# Shaping a nanobody against an anti-sigma factor antagonist

The target is an anti-sigma factor antagonist from Sphaerisporangium, possibly a single domain of the protein. Its site spans helices and adjoining loops, with a hydrophobic patch bordered by polar and charged residues.

Target sequence: MGHSLHRPAEKLLGGKGCTSMPASQHGPHVEIRVERLEHCTVLRVLGELDFQGTPMFYAHIDGAWASDQGGPRLVIDLHEMRFCDSAGLGALVYAFNQVTSAKGRLLLAAVPVHLRRRMRISGLERHLESRETVEQAVNELCEP

Starting nanobody: EVQLVESGGGLVQAGGSLRLSCVASGITLSDNFLAWYRQPPGNERDWVATIHGDITFYADSVKGRFTVSRDNAKNTLYLQMNSLEPEDTATYYCWDVDYDIWGQGTLVTVSS

Folding the sequences together gives this model.
């Protein structure tokens, strides 16, 4: 299974992703794609993580990481997130709280610079750990 | 028209407690990201605590001694400060991160 990590990481970066969901029927919103890897889950956010989009994100957080032994390991990939306001940041904080309450670990990947600055000035950067790429986050969090 | 007004500061002996309040008008605090900062005399403002919903974050220097909370019915943010030490002496500011609005501050002086 050592070769699986190379291949899943390549699939995350190059494939269609986990589940293809039809776009919402109304306006800009978020699409959430989930890929379950052997030791972690990658949740990719596409589109706008705002007041309208966050309910879909919450639903995936509440159901996307069935308990494994040792608590959930979750990567949230933000490289295709086009917009994130305060509601979106609140949704990321919610995910952090759910994962850490379950004694797991969360890494953000590819956080846009303006969101990272907002995280820093509000004191969140030390808690919402991030990596520059999905591959870095997966290699760190999802190793056997 | 939008204002944040801090109160509850004052002089207290080391080991004592104070509760700061920050009352908002012109906006609703709700689930905004809300923070407390403090500015010691002659120094820069330092982050103290942040609250969003029921989730809280604290600077290492105050963790275990300070508690941030809010009361949405009163549109008020609180900072309960226990086990105060002279290094906690500062002007304390509340900050609505979403609206980028600061209060005018309330002075806390902790004497040894």
């Amino acid at each position: 299974m050592g070769h699986s990590l190379h291949r899943p990481a390549e699939k995350l970066l190059g494939g269609k992703g986990c589940t293809s969901m039809p776009a919402s029927q109304h306006g800009p919103h978020v699409e959430i794609r989930v890929e379950r890897l052997e030791h972690c889950t990658v949740l990719r956010v596409l589109g706008e993580l705002d007041f309208q989009g966050t309910p879909m994100f919450y639903a995936h957080i509440d159901g996307a990481w069935a308990s494994d032994q040792g608590g959930p390991r979750l990567v949230i990939d933000l490289h295709e997130m086009r917009f994130c306001d305060s509601a979106g940041l609140g949704a990321l904080v919610y995910a952090f709280n759910q994962v850490t309450s379950a004694k797991g670990r969360l890494l953000l990947a590819a956080v846009p610079v303006h969101l990272r600055r907002r995280m820093r000035i509000s004191g969140l950067e030390r808690h919402l750990e991030s990596r520059e790429t999905v591959e870095q986050a997966v290699n760190e969090l999802c190793e056997p | 028209e939008v204002q944040l007004v801090e109160s509850g500061g004052g002089l207290v002996q080391a080991g004592g407690s104070l509760r700061l309040s920050c009352v908002a008008s012109g906006i609703t605090l709700s689930d905004n990201f809300l923070a407390w900062y403090r500015q010691p005399p002659g120094n820069e403002r330092d982050w103290v605590a942040t609250i969003h919903g029921d989730i809280t974050f604290y600077a290492d220097s105050v963790k275990g001694r300070f508690t941030v909370s809010r009361d949405n019915a009163k549109n008020t943010l609180y900072l309960q400060m226990n086990s105060l030490e002279p290094e906690d002496t500062a002007t304390y500011y509340c900050w609505d991160v979403d609206y980028d609005i600061w209060g005018q501050g309330t002075l806390v002086t902790v004497s040894s």

The structures and binding effects described here are computed, so they are plausible guesses rather than measurements. Numbering runs sequentially along each chain, without an antibody scheme. Each step makes changes to the parent sequence, the best nanobody so far, and residues belong to the nanobody unless marked as the target's.

## CDR1 and CDR3 against the helices

Step 1. F33 rests on target L89, G90, V93 and L124, and V97 on target S122, while D98 bonds to target S86 and R118. What do F33P, V97R and D98P do?

Result: Predicted binding is greatly reduced, and no reliable pose emerges. The prolines may distort the loops, and arginine may repel target R118.

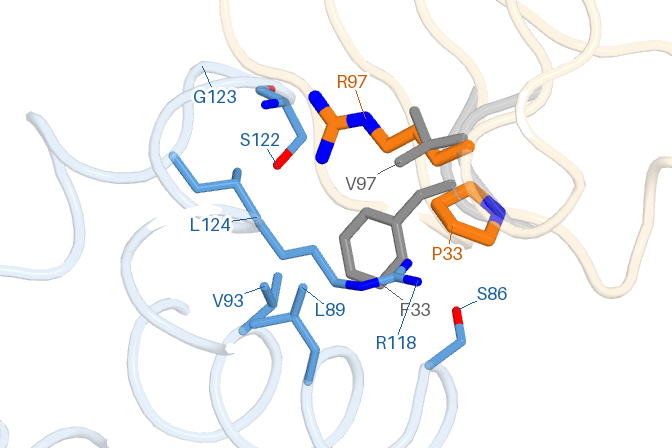
F33P and V97R laid onto the parent's pose near target L89, R118 and S122, with old side chains gray, new ones orange and target residues blue. Only one of the repeated predictions is pictured each time, with dashes for its possible hydrogen bonds; the text counts only contacts that most of the models share.

Step 2. With the same contacts at stake for F33 and V97, what follows from F33I and V97D?

Result: The pair is predicted to stabilize the complex greatly and enters the parent sequence. In a shifted pose, I33 touches target L89, G90 and L124 and makes a backbone hydrogen bond to target S86. D97 takes over the hydrogen bond to target S86 from D98 and forms a salt bridge with target R118. Compact packing and matched charge may both contribute.

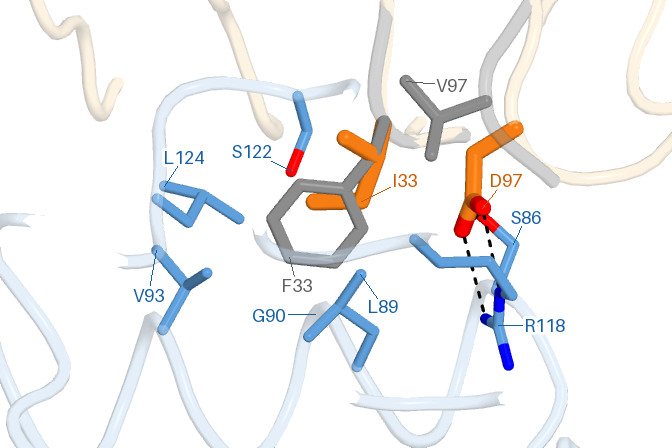
F33I and V97D near target S86, L89 and R118, with the old binder laid onto the new pose.

## CDR2 and the polar rim

Step 3. I55 lies against target V93 and N97, and D97 links target S86 and R118. How do I55V and D97Q fare?

Result: The variant is far less likely to bind, by the model, and cannot be placed reliably. Losing the charge probably costs the salt bridge, while valine offers less packing surface.

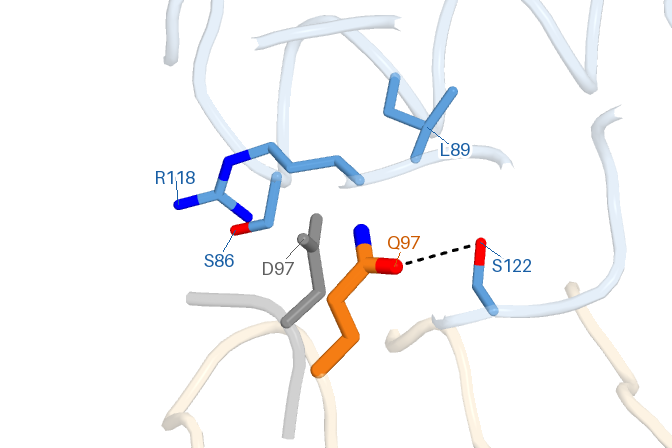
D97Q beside target S86 and R118.

Step 4. D31 has no lasting contact, while T50 hydrogen-bonds to the target S122 backbone and touches target L124. What happens with D31E and T50Y?

Result: They are predicted to destabilize the complex severely. With no dependable pose to inspect, one guess is that tyrosine overfills the space threonine occupies.

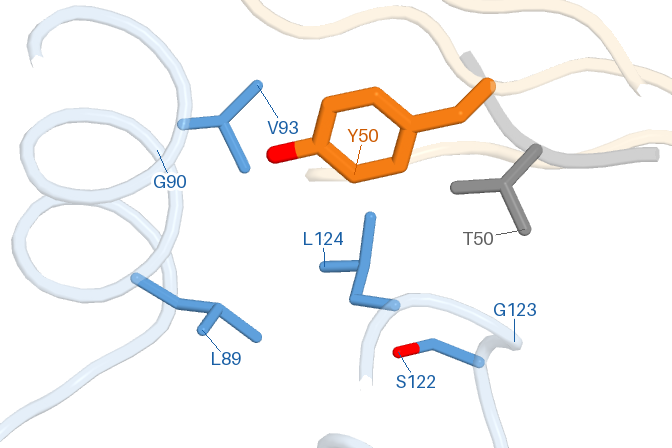
T50Y near target S122, G123 and L124.

Step 5. N32 grazes target S86, I33 sits on target L89, G90 and L124, and D98 meets target K16 and S86. What comes of N32S, I33W and D98E?

Result: Predicted binding is reduced. W33 reaches target V93 and E98 hydrogen-bonds to target S86, but the pose shifts, parting H52 from target G90 and T50 from target L124. The large indole may displace its neighbours.

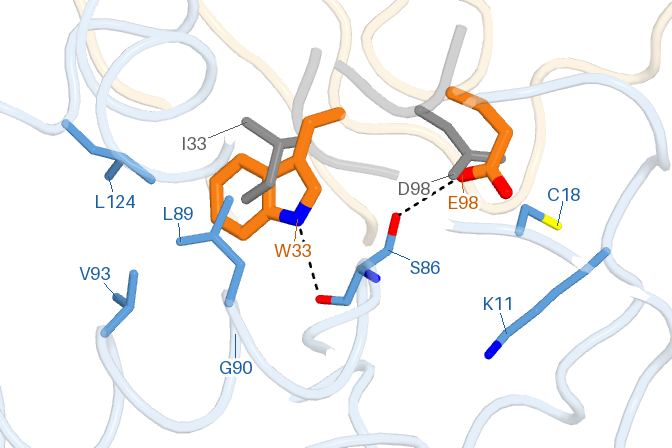
I33W and D98E with target S86, L89, V93 and L124.

Step 6. D97 pairs with target R118, and both D97 and D98 touch target S86. What if they become neutral through D97S and D98N?

Result: By the model, this design is less likely to bind. S97 keeps a hydrogen bond to target S86, but the salt bridge disappears and I33 loses its backbone bond as the pose moves. Polarity alone seems a poor substitute for charge here.

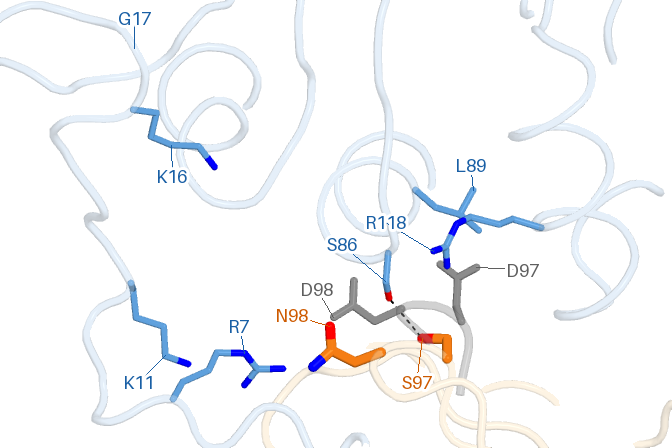
D97S and D98N near target K16, S86 and R118.

Step 7. T28 and S30 have no regular partners, whereas D100 forms a salt bridge with target R117. What do T28A, S30Y and D100L bring?

Result: The changes are predicted to destabilize the complex. In a shifted pose, A28 brushes target L13, Y30 meets target K11 and L100 lies on target R118. These contacts apparently cannot repay the lost salt bridge and I33 backbone bond.

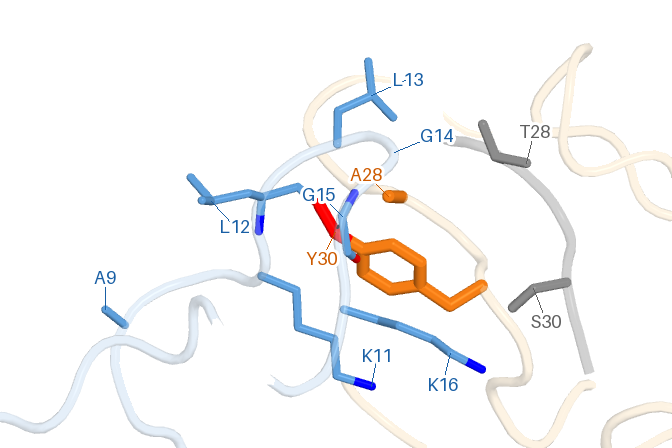
S30Y and T28A near target K11 and L13.

Step 8. S30 lacks a steady contact, and I55 covers target V93 and N97. How does the complex respond to S30G and I55Q?

Result: Predicted binding is reduced. Q55 hydrogen-bonds to target N97 but leaves target V93, and the pose shifts, taking I33 and T50 off target L124. The polar bond is probably worth less than the packing it replaces.

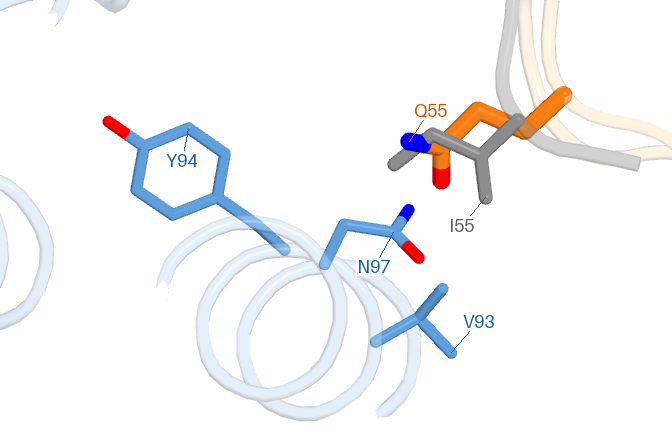
I55Q beside target V93, Y94 and N97.

Step 9. T50 holds the target S122 backbone, Y99 skims target K16, and S30 has no partner. What is the effect of S30A, T50P and Y99N?

Result: This variant is much less likely to bind, by the model, which finds no convincing pose. Proline is a plausible cause, since it removes the hydroxyl of T50 and can disrupt a strand.

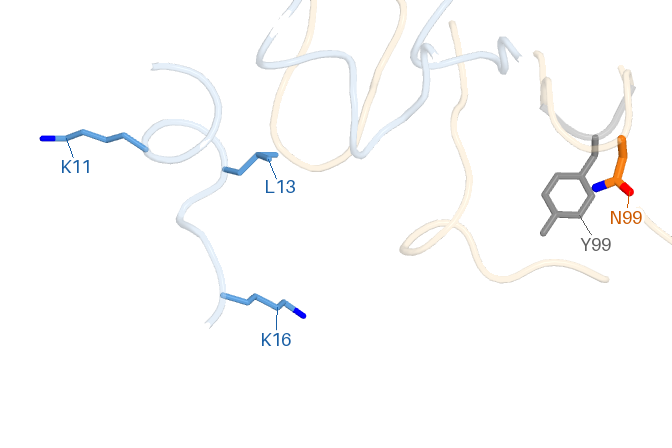
Y99N near target K11, L13 and K16.

## CDR2 and the helix face at target G90 and V93

Step 10. H52 touches target G90 and V93 and hydrogen-bonds to the backbone of that glycine; L29 makes no steady contact. What do L29I and H52F do?

Result: Predicted binding is improved, and both changes join the parent sequence. F52 keeps the packing without the hydrogen bond, and I29 stays off the target. A nonpolar ring may suit the flat surface that glycine leaves on a helix, though I29 could help indirectly.

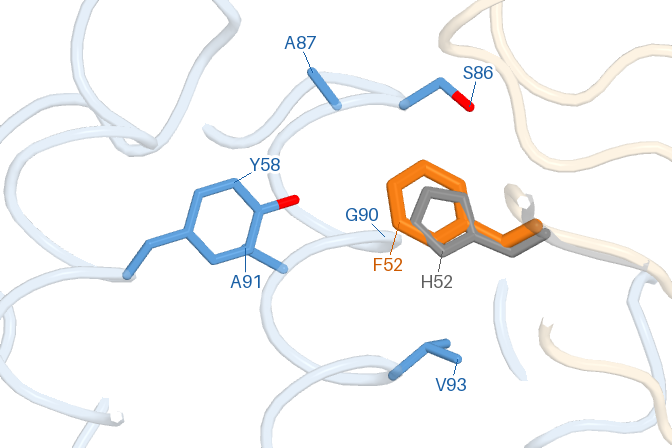
H52F by target G90, A91 and V93.

Step 11. F52 covers target G90 and V93, while D98 touches target S86 near the like-charged target D85. How do F52Y and D98A compare?

Result: Together they are predicted to destabilize the complex. Y52 keeps its packing and adds a hydrogen bond to target Y58, while A98 removes the repulsion but only grazes target S86. The contacts do not readily explain the decline.

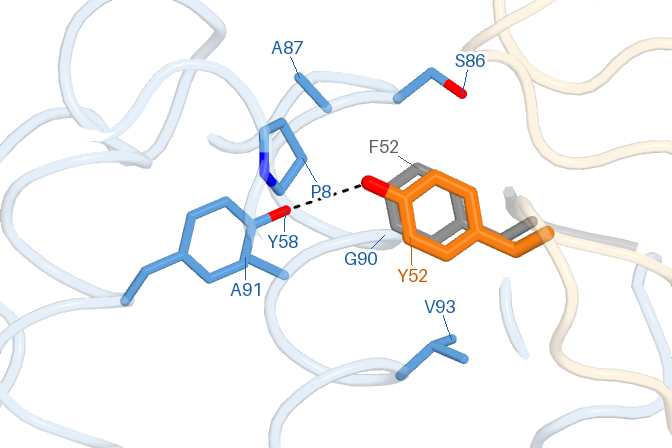
F52Y with target Y58, G90 and V93.

Step 12. I33 lies on target L89 and G90, and F52 on target G90 and V93. What happens with I33L and F52L?

Result: Predicted binding is sharply reduced. In a shifted pose, L33 meets target L89 and S122, while L52 leaves target V93 for target S86 and L89. I55 and F57 also lose contacts, suggesting that shape matters as well as hydrophobicity.

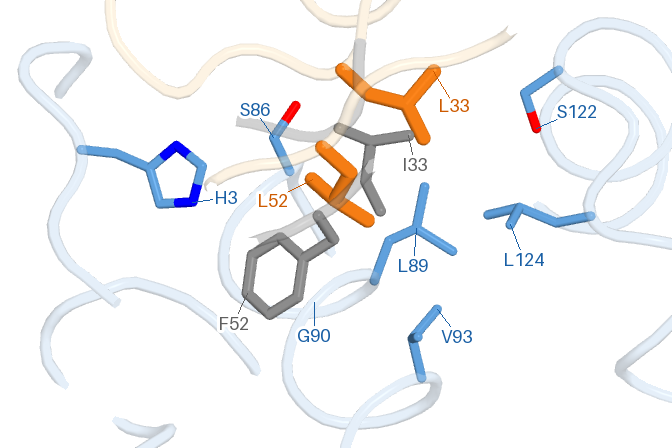
I33L and F52L among target S86, L89, G90 and V93.

Step 13. S30, G53 and Y99 make no consistent contact with the target. What follows from S30A, G53R and Y99A?

Result: The design is more likely to bind, by the model, and becomes the parent sequence. R53 lies against target Y58 and hydrogen-bonds to it, while neither alanine engages the target. The wider interface may help, but the three changes are not separated.

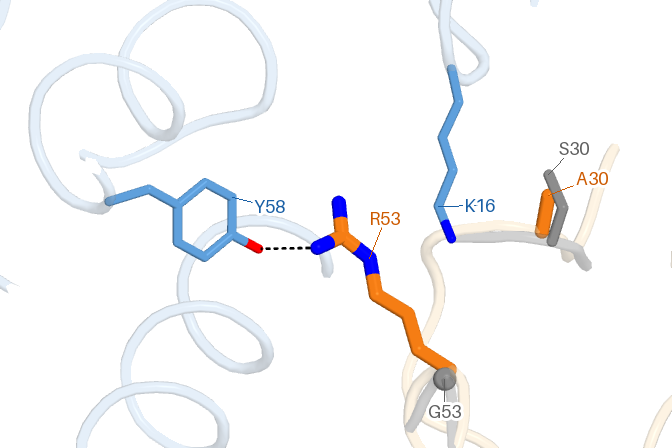
G53R and S30A with target K16 and Y58.

Step 14. F52 covers target G90 and V93, and F57 nestles among target V93, F96, L124 and H127. What do F52L and F57D produce?

Result: They are predicted to destabilize the complex strongly. L52 keeps both partners, but D57 has only a hydrogen bond to target H127, and I33 and T50 slip off target L124. A short, charged side chain probably cannot cover this hydrophobic patch.

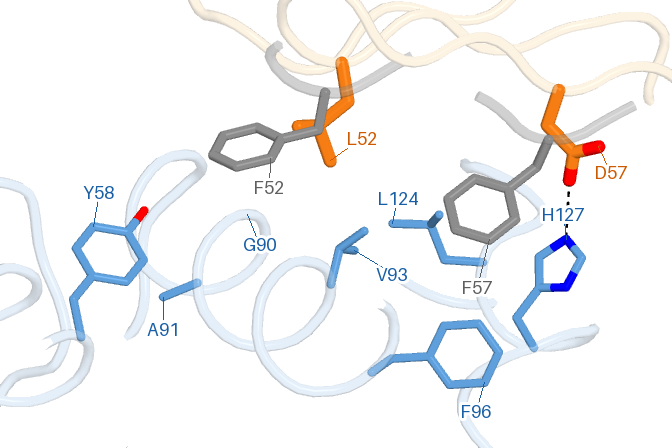
F57D and F52L near target V93, F96, L124 and H127.

Step 15. F52 and I55 share target V93 and also touch target G90 and N97, respectively. What about F52L with I55T?

Result: Predicted binding is heavily reduced. L52 retains its partners, but T55 merely brushes target N97, and I33 loses its backbone bond and some packing. The two smaller side chains likely leave the helix poorly covered.

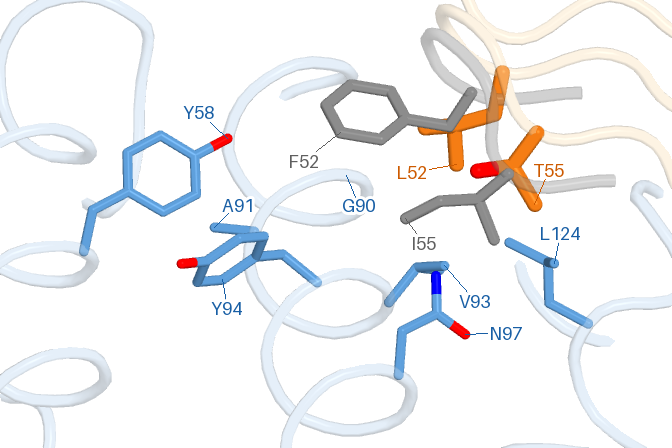
F52L and I55T with target G90, V93 and N97.

Step 16. D31 lightly touches target F51, S86 and A87, and R53 engages target Y58. How do D31N and R53G fare?

Result: Predicted binding is essentially unchanged, and the parent sequence stays. N31 settles against target F51, G53 loses target Y58, and F52 loses target V93. Either the arginine contributes little or N31 makes up for it.

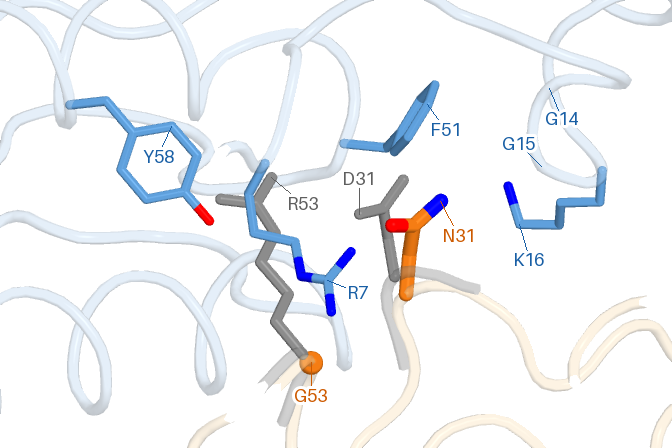
D31N and R53G near target F51 and Y58.

Step 17. T28 has no steady partner, F52 rests on target G90 and V93, and D97 bonds to target S86 and R118. What comes of T28M, F52G and D97E?

Result: By the model, the variant is far less likely to bind. E97 preserves both bonds, but neither M28 nor G52 holds a contact, and I33 loses its backbone bond in a shifted pose. The missing ring is a likely cause, although the longer acid may also displace the binder.

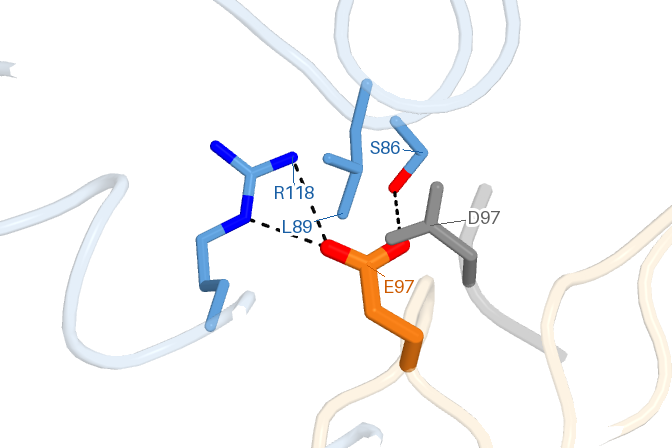
D97E beside target S86, L89 and R118.

## The whole interface

The best design comes from step 13 and carries L29I, S30A, F33I, H52F, G53R, V97D and Y99A. Its predicted binding is greatly improved over the start, and its interface is modelled with confidence.

Final nanobody: EVQLVESGGGLVQAGGSLRLSCVASGITIADNILAWYRQPPGNERDWVATIFRDITFYADSVKGRFTVSRDNAKNTLYLQMNSLEPEDTATYYCWDDDADIWGQGTLVTVSS

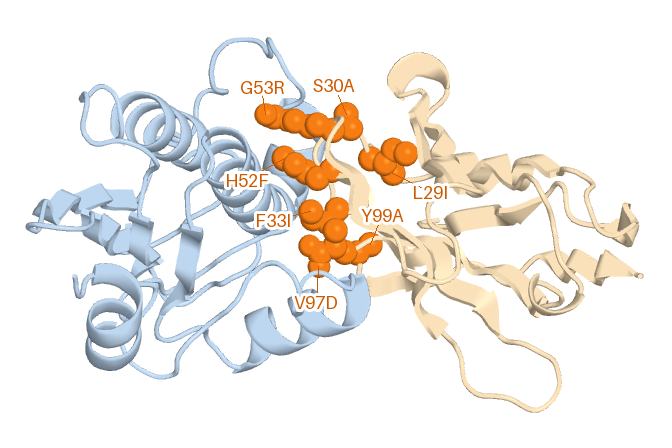
The final complex, with the target pale blue, the binder pale orange and side chains that differ from the start as orange spheres.

The predictions favor closely fitted nonpolar side chains over target L89, G90, V93, F96 and L124: isoleucine at binder positions 33 and 55, and phenylalanine at 52 and 57. Beside them, the small T50 and framework residues Y37 and W47 hydrogen-bond to the target backbone at I121 and S122, with W95 and W102 adding packing. At the rim, the predictions favor acids, with D97 facing target S86 and R118 and D100 facing target R117. The contact between R53 and target Y58 appears optional.

Because changes came in groups, these preferences are inferences. The predictions argue against proline at contact positions, extra bulk at 33 or 50, smaller side chains at 52, neutralizing the CDR3 acids, and trading hydrophobic packing at 55 or 57 for a hydrogen bond.